Target, the bacterial molybdopterin synthase catalytic subunit: MVIITDTPIDPTSAYGLLSKGTSGSIVLHYAVVKQDAGNSAPTACIDYRFDAGAIEELEAISAELRQQWQLEDVLLIRREGCLGVGEIISLAAASSPNSEDAFSACRHGIARLKKMSTVHKREKFVE

Starting minibinder: QEYDENEVDVFIIIKRFDNGGGKIDYELKLIIIPNSPKDDFESEGGRLILPLAIENMERVRDAVKKEQ

Predicted starting complex, target first:
């Protein structure tokens, strides 16, 4: 399942959506906005916007994870809009009979989500 | 290569154990990965991230327990 939403991502809801079956391992991996320690100006938000084809790109990433690892299910979520510090940007969740596969799939999934060609990221500062 | 100065990665890892009686036990781990060598959790921005991550892990743990 792949989702682009303009509402807050909730890891508890993602856990509920993920099919778990008899899987021995479930991994939730998400990225959170933080203040960049190297910047002189405080971050107000980071604006994330998606082009047409973003859902197709998410589906392609999902298929890649299922091809590379033994997964019962995978869930990829991205949030659209201006996100403040502490807000969840993206989430990859996976269930697997194999703990290493669930973990690796989520780690790779978030890395791929961060590098999507259909997402545009713009940091905005407090003045 | 995965370096992003504005983002922190969080993992909630849930392991389910069959203890040989058809009963399933749970183990949860929270892992937080700073994305910068300059990151620490003592900065003002970093201090907000850890409590939020713990809260999310606890809510997920409660959802896991409810499935029992």

Every structure and binding outcome here came from computational prediction, and nothing was measured.

## Mutant 1: L52S

Binder L52, in the helix, rested against target G86. The L52S variant was predicted to bind about as strongly as the starting design, which remained the current lead. Serine made no lasting contact with the target, so the leucine's touch on this loop probably contributed little.

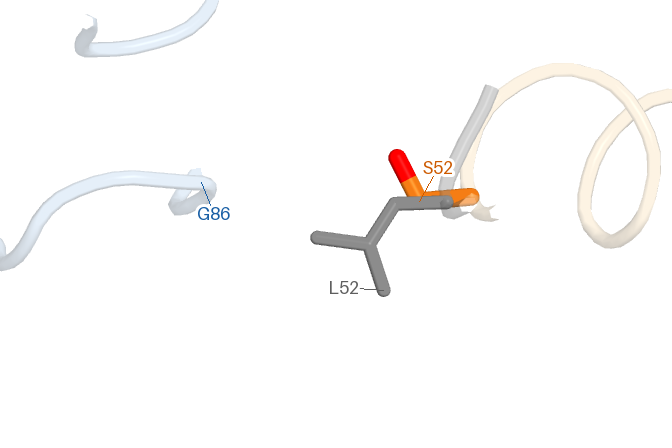
L52S beside target G86, with the old side chain in gray, the new one in orange and target residues in blue. Throughout, dashed lines are the polar contacts of just the one model drawn; only those that persist from model to model count as bonds in the text.

## Mutant 2: E7S, V8F, A53Y

In the binder's first strand, E7 formed salt bridges with target K114 and K121, hydrogen-bonded to Y48 and touched I89. Binder V8 paired with the backbone of target V32 and touched K34, while A53 in the binder's helix grazed target Y30. The mutant was modelled as binding less tightly than the current lead.

S7 kept only glancing contacts, F8 preserved the valine's interactions, and Y53 reached target V32. Binder N56 lost its hydrogen bond to target Y30. Lost contacts at position 7 or extra bulk at 53 could explain the decline, but the edits were not separated.

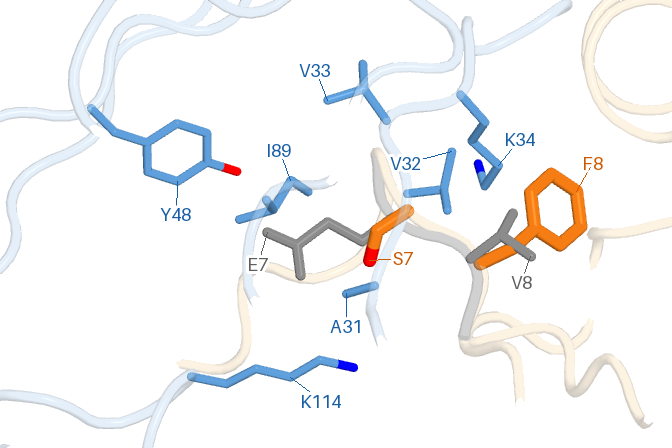
E7S and V8F with target A31, V32, K34, Y48, I89 and K114.

## Mutant 3: R16Y

Binder R16, in the first strand, hydrogen-bonded to the backbone of target K20, G21 and S23, paired with G24 and touched I26. With R16Y, predicted binding stayed put, and the edit was not kept. Tyrosine retained the backbone pairing, lay against target G24 and I26, and hydrogen-bonded to Y15, which may have offset the arginine's lost bonds.

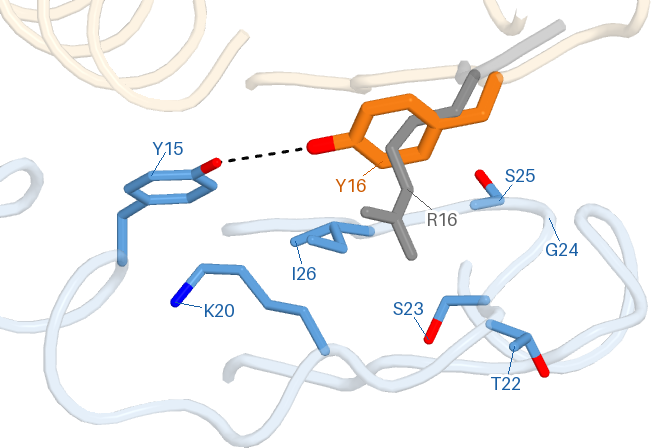
R16Y with target Y15, K20, S23, G24 and I26.

## Mutant 4: V64I

Binder V64, late in the helix, leaned on target Y15. Introducing V64I left the computed affinity about the same, so the current lead stood. Isoleucine met the same ring, apparently gaining little from its extra methyl group.

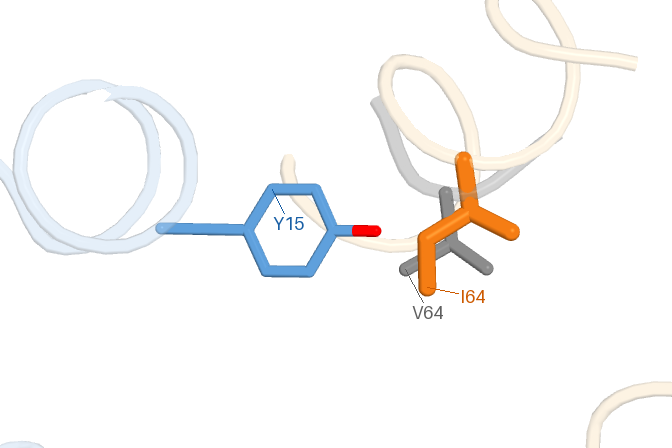
V64I beside target Y15.

## Mutant 5: R16W, R59D, V60H

Binder R16 held the target loop from K20 to G24. In the helix, R59 formed a salt bridge with target D10, and V60 sat against target P11 and L28. In predicted binding, these edits made the binder far inferior to the current lead.

The complex could not be modelled reliably, leaving the new contacts unknown. An aspartate facing target D10, a polar histidine on a hydrophobic patch and a bulky tryptophan at the loop were all plausible causes.

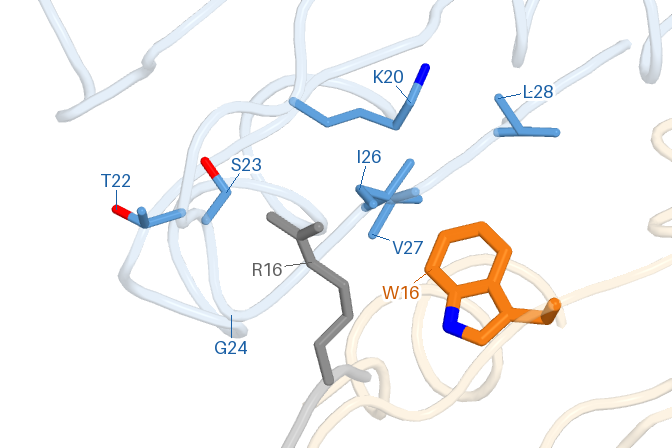
R16W laid onto the earlier design's pose, with target K20, T22, S23, G24 and I26.

## Mutant 6: E7W, I14F, N56W

Binder E7 bridged to target K114 and K121, and I14, farther along the strand, touched target Y15 and I26. N56 in the binder's helix touched target P11 and hydrogen-bonded to Y30. This mutant was expected to bind less strongly than the current lead.

All three rings found partners: W7 met target A31, I89 and K114, F14 added target L28, and W56 met target P11, Y30, V32 and I88. However, position 7 lost its salt bridges, and hydrogen bonds to target S23, Y30 and E123 disappeared. The added packing seemingly did not repay those losses.

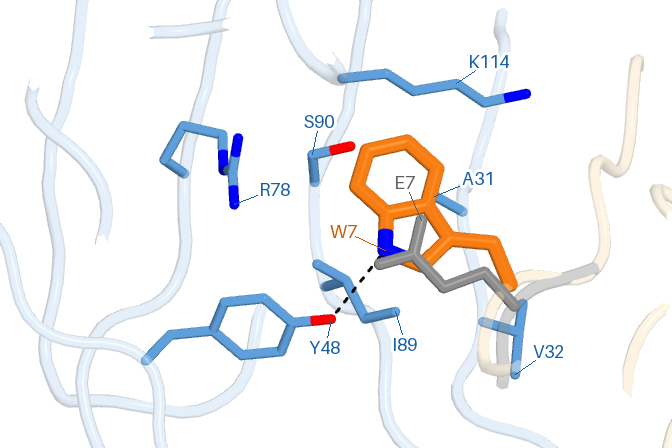
E7W with target A31, Y48, I89 and K114.

## Mutant 7: E5R, G45E, I54K

Binder E5, in the opening loop, made a backbone hydrogen bond to target K34 but sat near the like-charged D36. In the helix, G45 brushed target Q35 and V85, and binder I54 had no stable contact. The mutant was predicted to bind more tightly and became the current lead, carrying all three edits forward.

R5 kept the backbone bond and formed a salt bridge with target D36, while neither E45 nor K54 engaged the target steadily. Turning repulsion into attraction was the likeliest reason, though E5R was never tried alone.

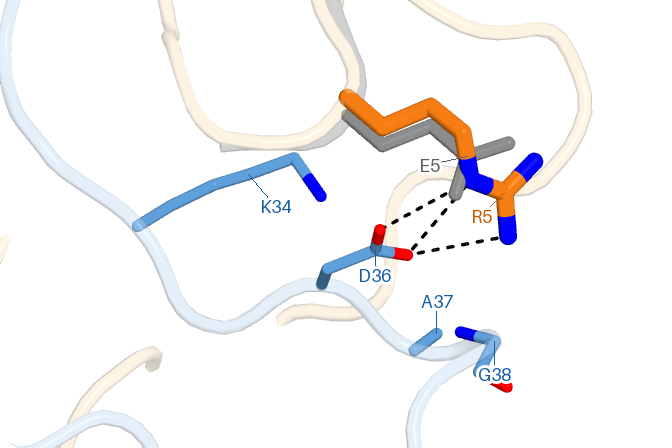
E5R with target K34, D36, A37 and G38.

## Mutant 8: E7Y

In the current lead, binder E7 contacted target Y48 and I89 and formed a salt bridge with K114. Modelled binding held level with E7Y, which was not adopted. Tyrosine lay against target A31 and K114 and hydrogen-bonded to that lysine, suggesting that packing plus a polar tip could substitute for the charge.

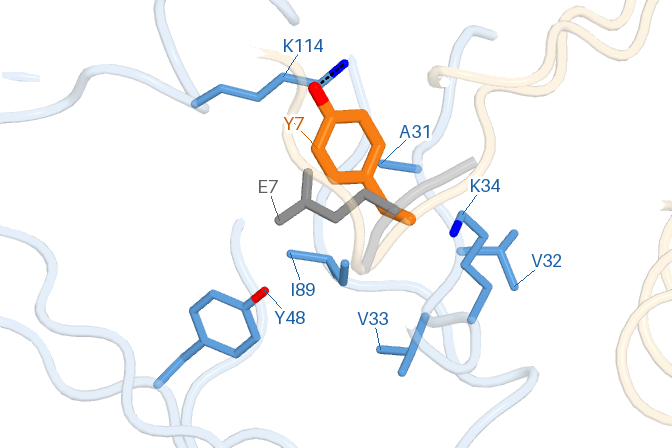
E7Y with target A31, Y48, I89 and K114.

## Mutant 9: I12W, I14E, A53V

Binder I12 and I14 paired with the backbone of target L28 and I26 respectively, and the I14 side chain nestled among target Y15, I26 and L28. Binder A53 skimmed target Y30. Introducing the three edits sharply lowered predicted affinity, and they were dropped.

No dependable pose emerged. Burying a glutamate among hydrophobic residues could have disrupted the strand pairing, as could the larger side chains at 12 and 53.

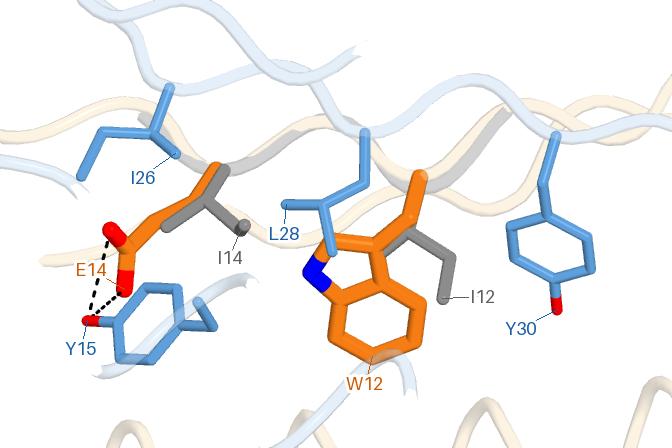
I14E and I12W with target Y15, I26, L28 and Y30.

## Mutant 10: I14T, D18G, D39E

Binder I14 occupied the same hydrophobic patch, and D18, later in the strand, only brushed target S23. D39, in a binder loop, formed a salt bridge with target K34. In computed binding, the mutant fell far below the current lead.

T14 kept its backbone pairing and its contact with target Y15 but stopped packing against I26 and L28. G18 had no steady partner, E39 traded the salt bridge for a touch on target A37, and binder R16 lost its pairing with target G24. A loosened strand end was a plausible cause, with no single edit isolated.

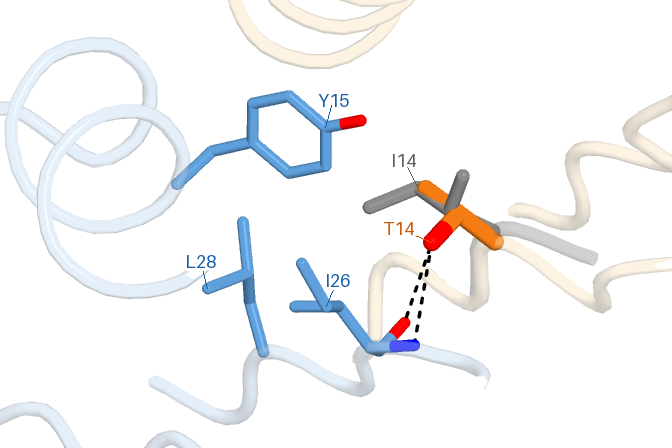
I14T with target Y15, I26 and L28.

## Mutant 11: R16K, D18E, D40S

Binder R16 hydrogen-bonded to the backbone of target G21, S23 and G24. Binder D18 grazed target S23, and loop residue D40 had no lasting target contact. This mutant was predicted to bind as strongly as the current lead and was set aside.

K16 kept the pairing with target G24, touched S23 and I26, and hydrogen-bonded to Y15. Binder E18 and S40 added nothing new. As with R16Y, the backbone pairing seemed to matter more than the arginine itself.

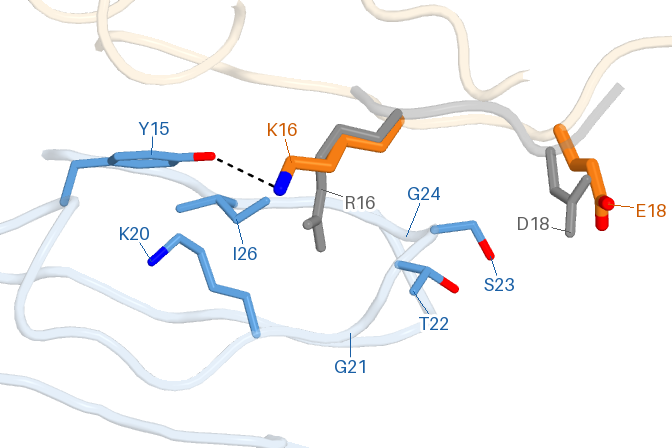
R16K and D18E with target Y15, G21, S23, G24 and I26.

## Mutant 12: F11I

Binder F11, midway along the first strand, lay against target H29, F103 and R107. The F11I variant bound more tightly in the prediction and became the current lead.

Isoleucine kept target H29 and F103 but no longer reached R107, and binder I14 lost its contact with target Y15. The contacts did not explain the gain. One possibility was that a β-branched residue better stabilized the strand.

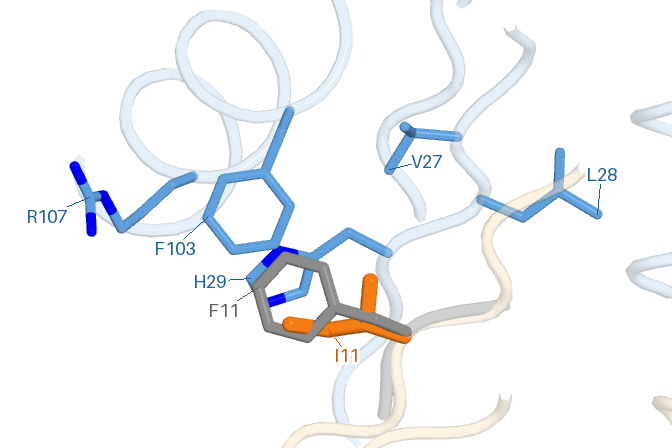
F11I with target V27, L28, H29, F103 and R107.

## Mutant 13: E67F

Binder E67, near the end of the helix, touched and hydrogen-bonded to target Y15 and formed a salt bridge with K20. With E67F, predicted binding went down steeply, so glutamate stayed. Phenylalanine could make neither polar interaction and found no stable contact, which probably released this end of the helix.

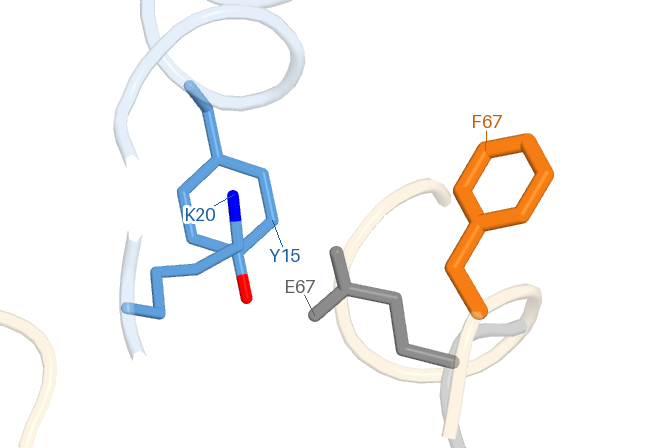
E67F with target Y15 and K20.

## Mutant 14: D39N

In the current lead, binder loop residue D39 no longer had a steady target contact. Introducing D39N preserved the modelled affinity, and the edit was not retained. Asparagine also stayed clear of the target, so the charge here was probably dispensable.

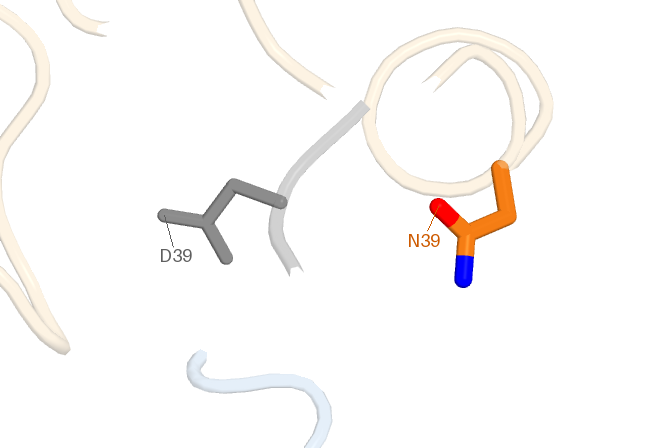
D39N with the old binder laid onto the new pose and no target residue near enough to draw.

## Mutant 15: A53M

Binder A53, in the helix, made only glancing contact with target Y30. In expected binding, A53M left the binder far inferior to the current lead.

Methionine likewise only grazed that tyrosine. Nearby, binder I49 moved from target V32 to V85, and binder E45 lost target V85. The local contacts did not explain so large a drop, though the longer side chain may have displaced the helix.

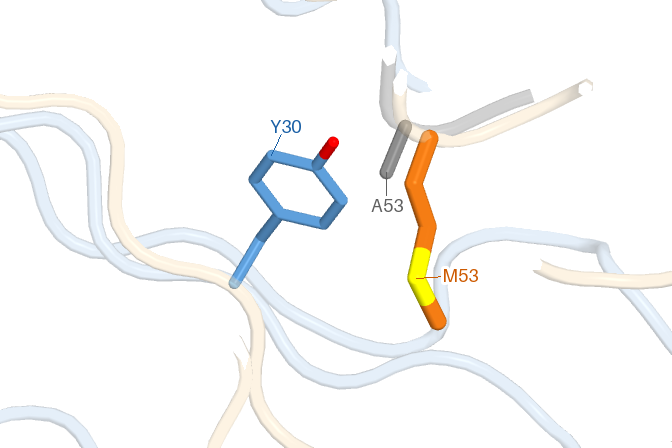
A53M beside target Y30.

## Mutant 16: D4N

Binder D4, in the opening loop, had no persistent target contact in the current lead. The D4N variant was computed to bind about as strongly and was not kept. Asparagine only brushed target K114 and K121, consistent with a peripheral position.

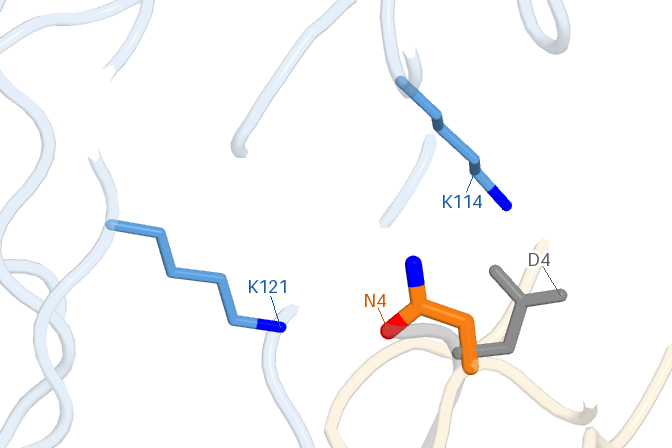
D4N with target K114 and K121.

## Mutant 17: L50T, P51A, V64L

In the binder's helix, L50 and P51 had no steady target partners, while V64 touched target Y15. The mutant was predicted to bind about as tightly as the current lead, which stayed in place. T50 and A51 remained off the interface, and L64 still met target Y15. Together with V64I, this suggested that several aliphatic side chains suited position 64.

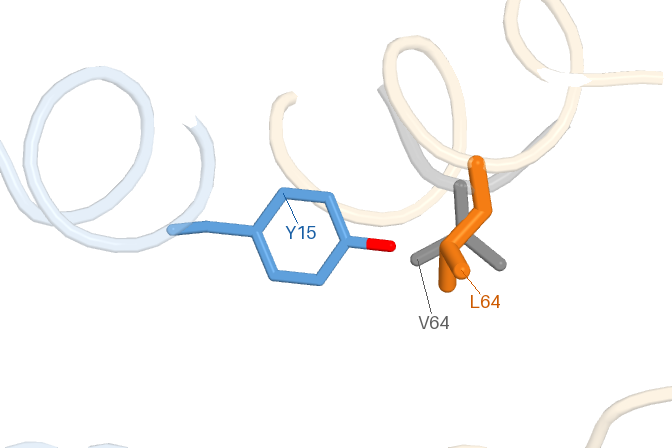
V64L beside target Y15.

## Mutant 18: I49K

Binder I49, in the helix, pressed against target V32 and K34. With I49K, modelled binding dropped sharply, and the edit was discarded. Lysine held no stable contact, and binder E45 lost target V85. The edit probably removed hydrophobic packing while placing a positive charge near target K34.

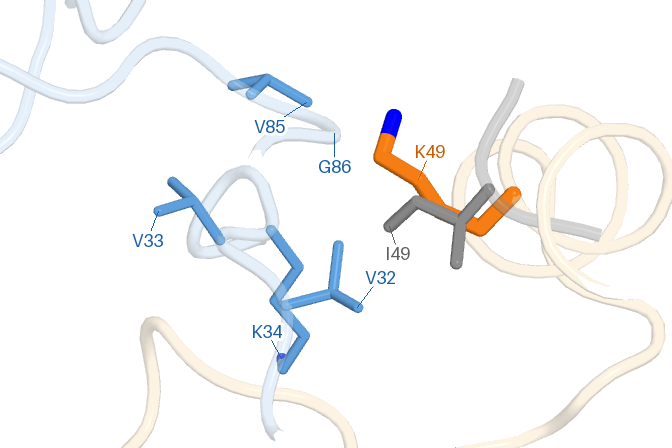
I49K with target V32, V33, K34, V85 and G86.

## Final design

The best design was mutant 12, which carried E5R, F11I, G45E and I54K and was predicted to bind far better than the starting design.

Final sequence: QEYDRNEVDVIIIIKRFDNGGGKIDYELKLIIIPNSPKDDFESEEGRLILPLAKENMERVRDAVKKEQ

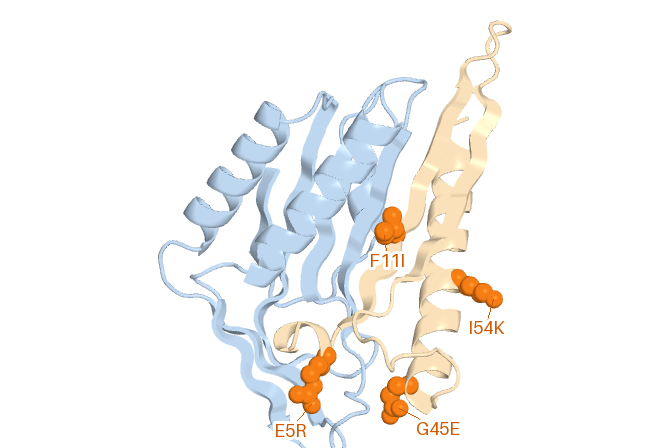
The final complex, with the target in pale blue, the binder in pale orange and side chains that differ from the start as orange spheres.

The predictions favored a binder strand whose backbone, at positions 6 to 16, paired with the target from K34 to G24. Along it, isoleucine did better than phenylalanine at 11, facing target H29 and F103. Isoleucine also suited 14, against target I26 and L28, although its replacements were tried only alongside other edits. Position 7 accepted glutamate or tyrosine, and 16 accepted arginine, lysine or tyrosine. A positive charge at 5, opposite target D36, appeared helpful.

On the binder's helix, the predictions favored hydrophobic I49 against target V32 and K34, a small residue at 53, an aliphatic one at 64, and E67 reaching target Y15 and K20. Binder V60 covered the hydrophobic patch at target P11 and L28. The clearest changes to avoid were lysine at 49, methionine at 53 and phenylalanine at 67. Combined edits also argued, less directly, against polar side chains at 14 and 60 and against adding large rings merely to gain contact.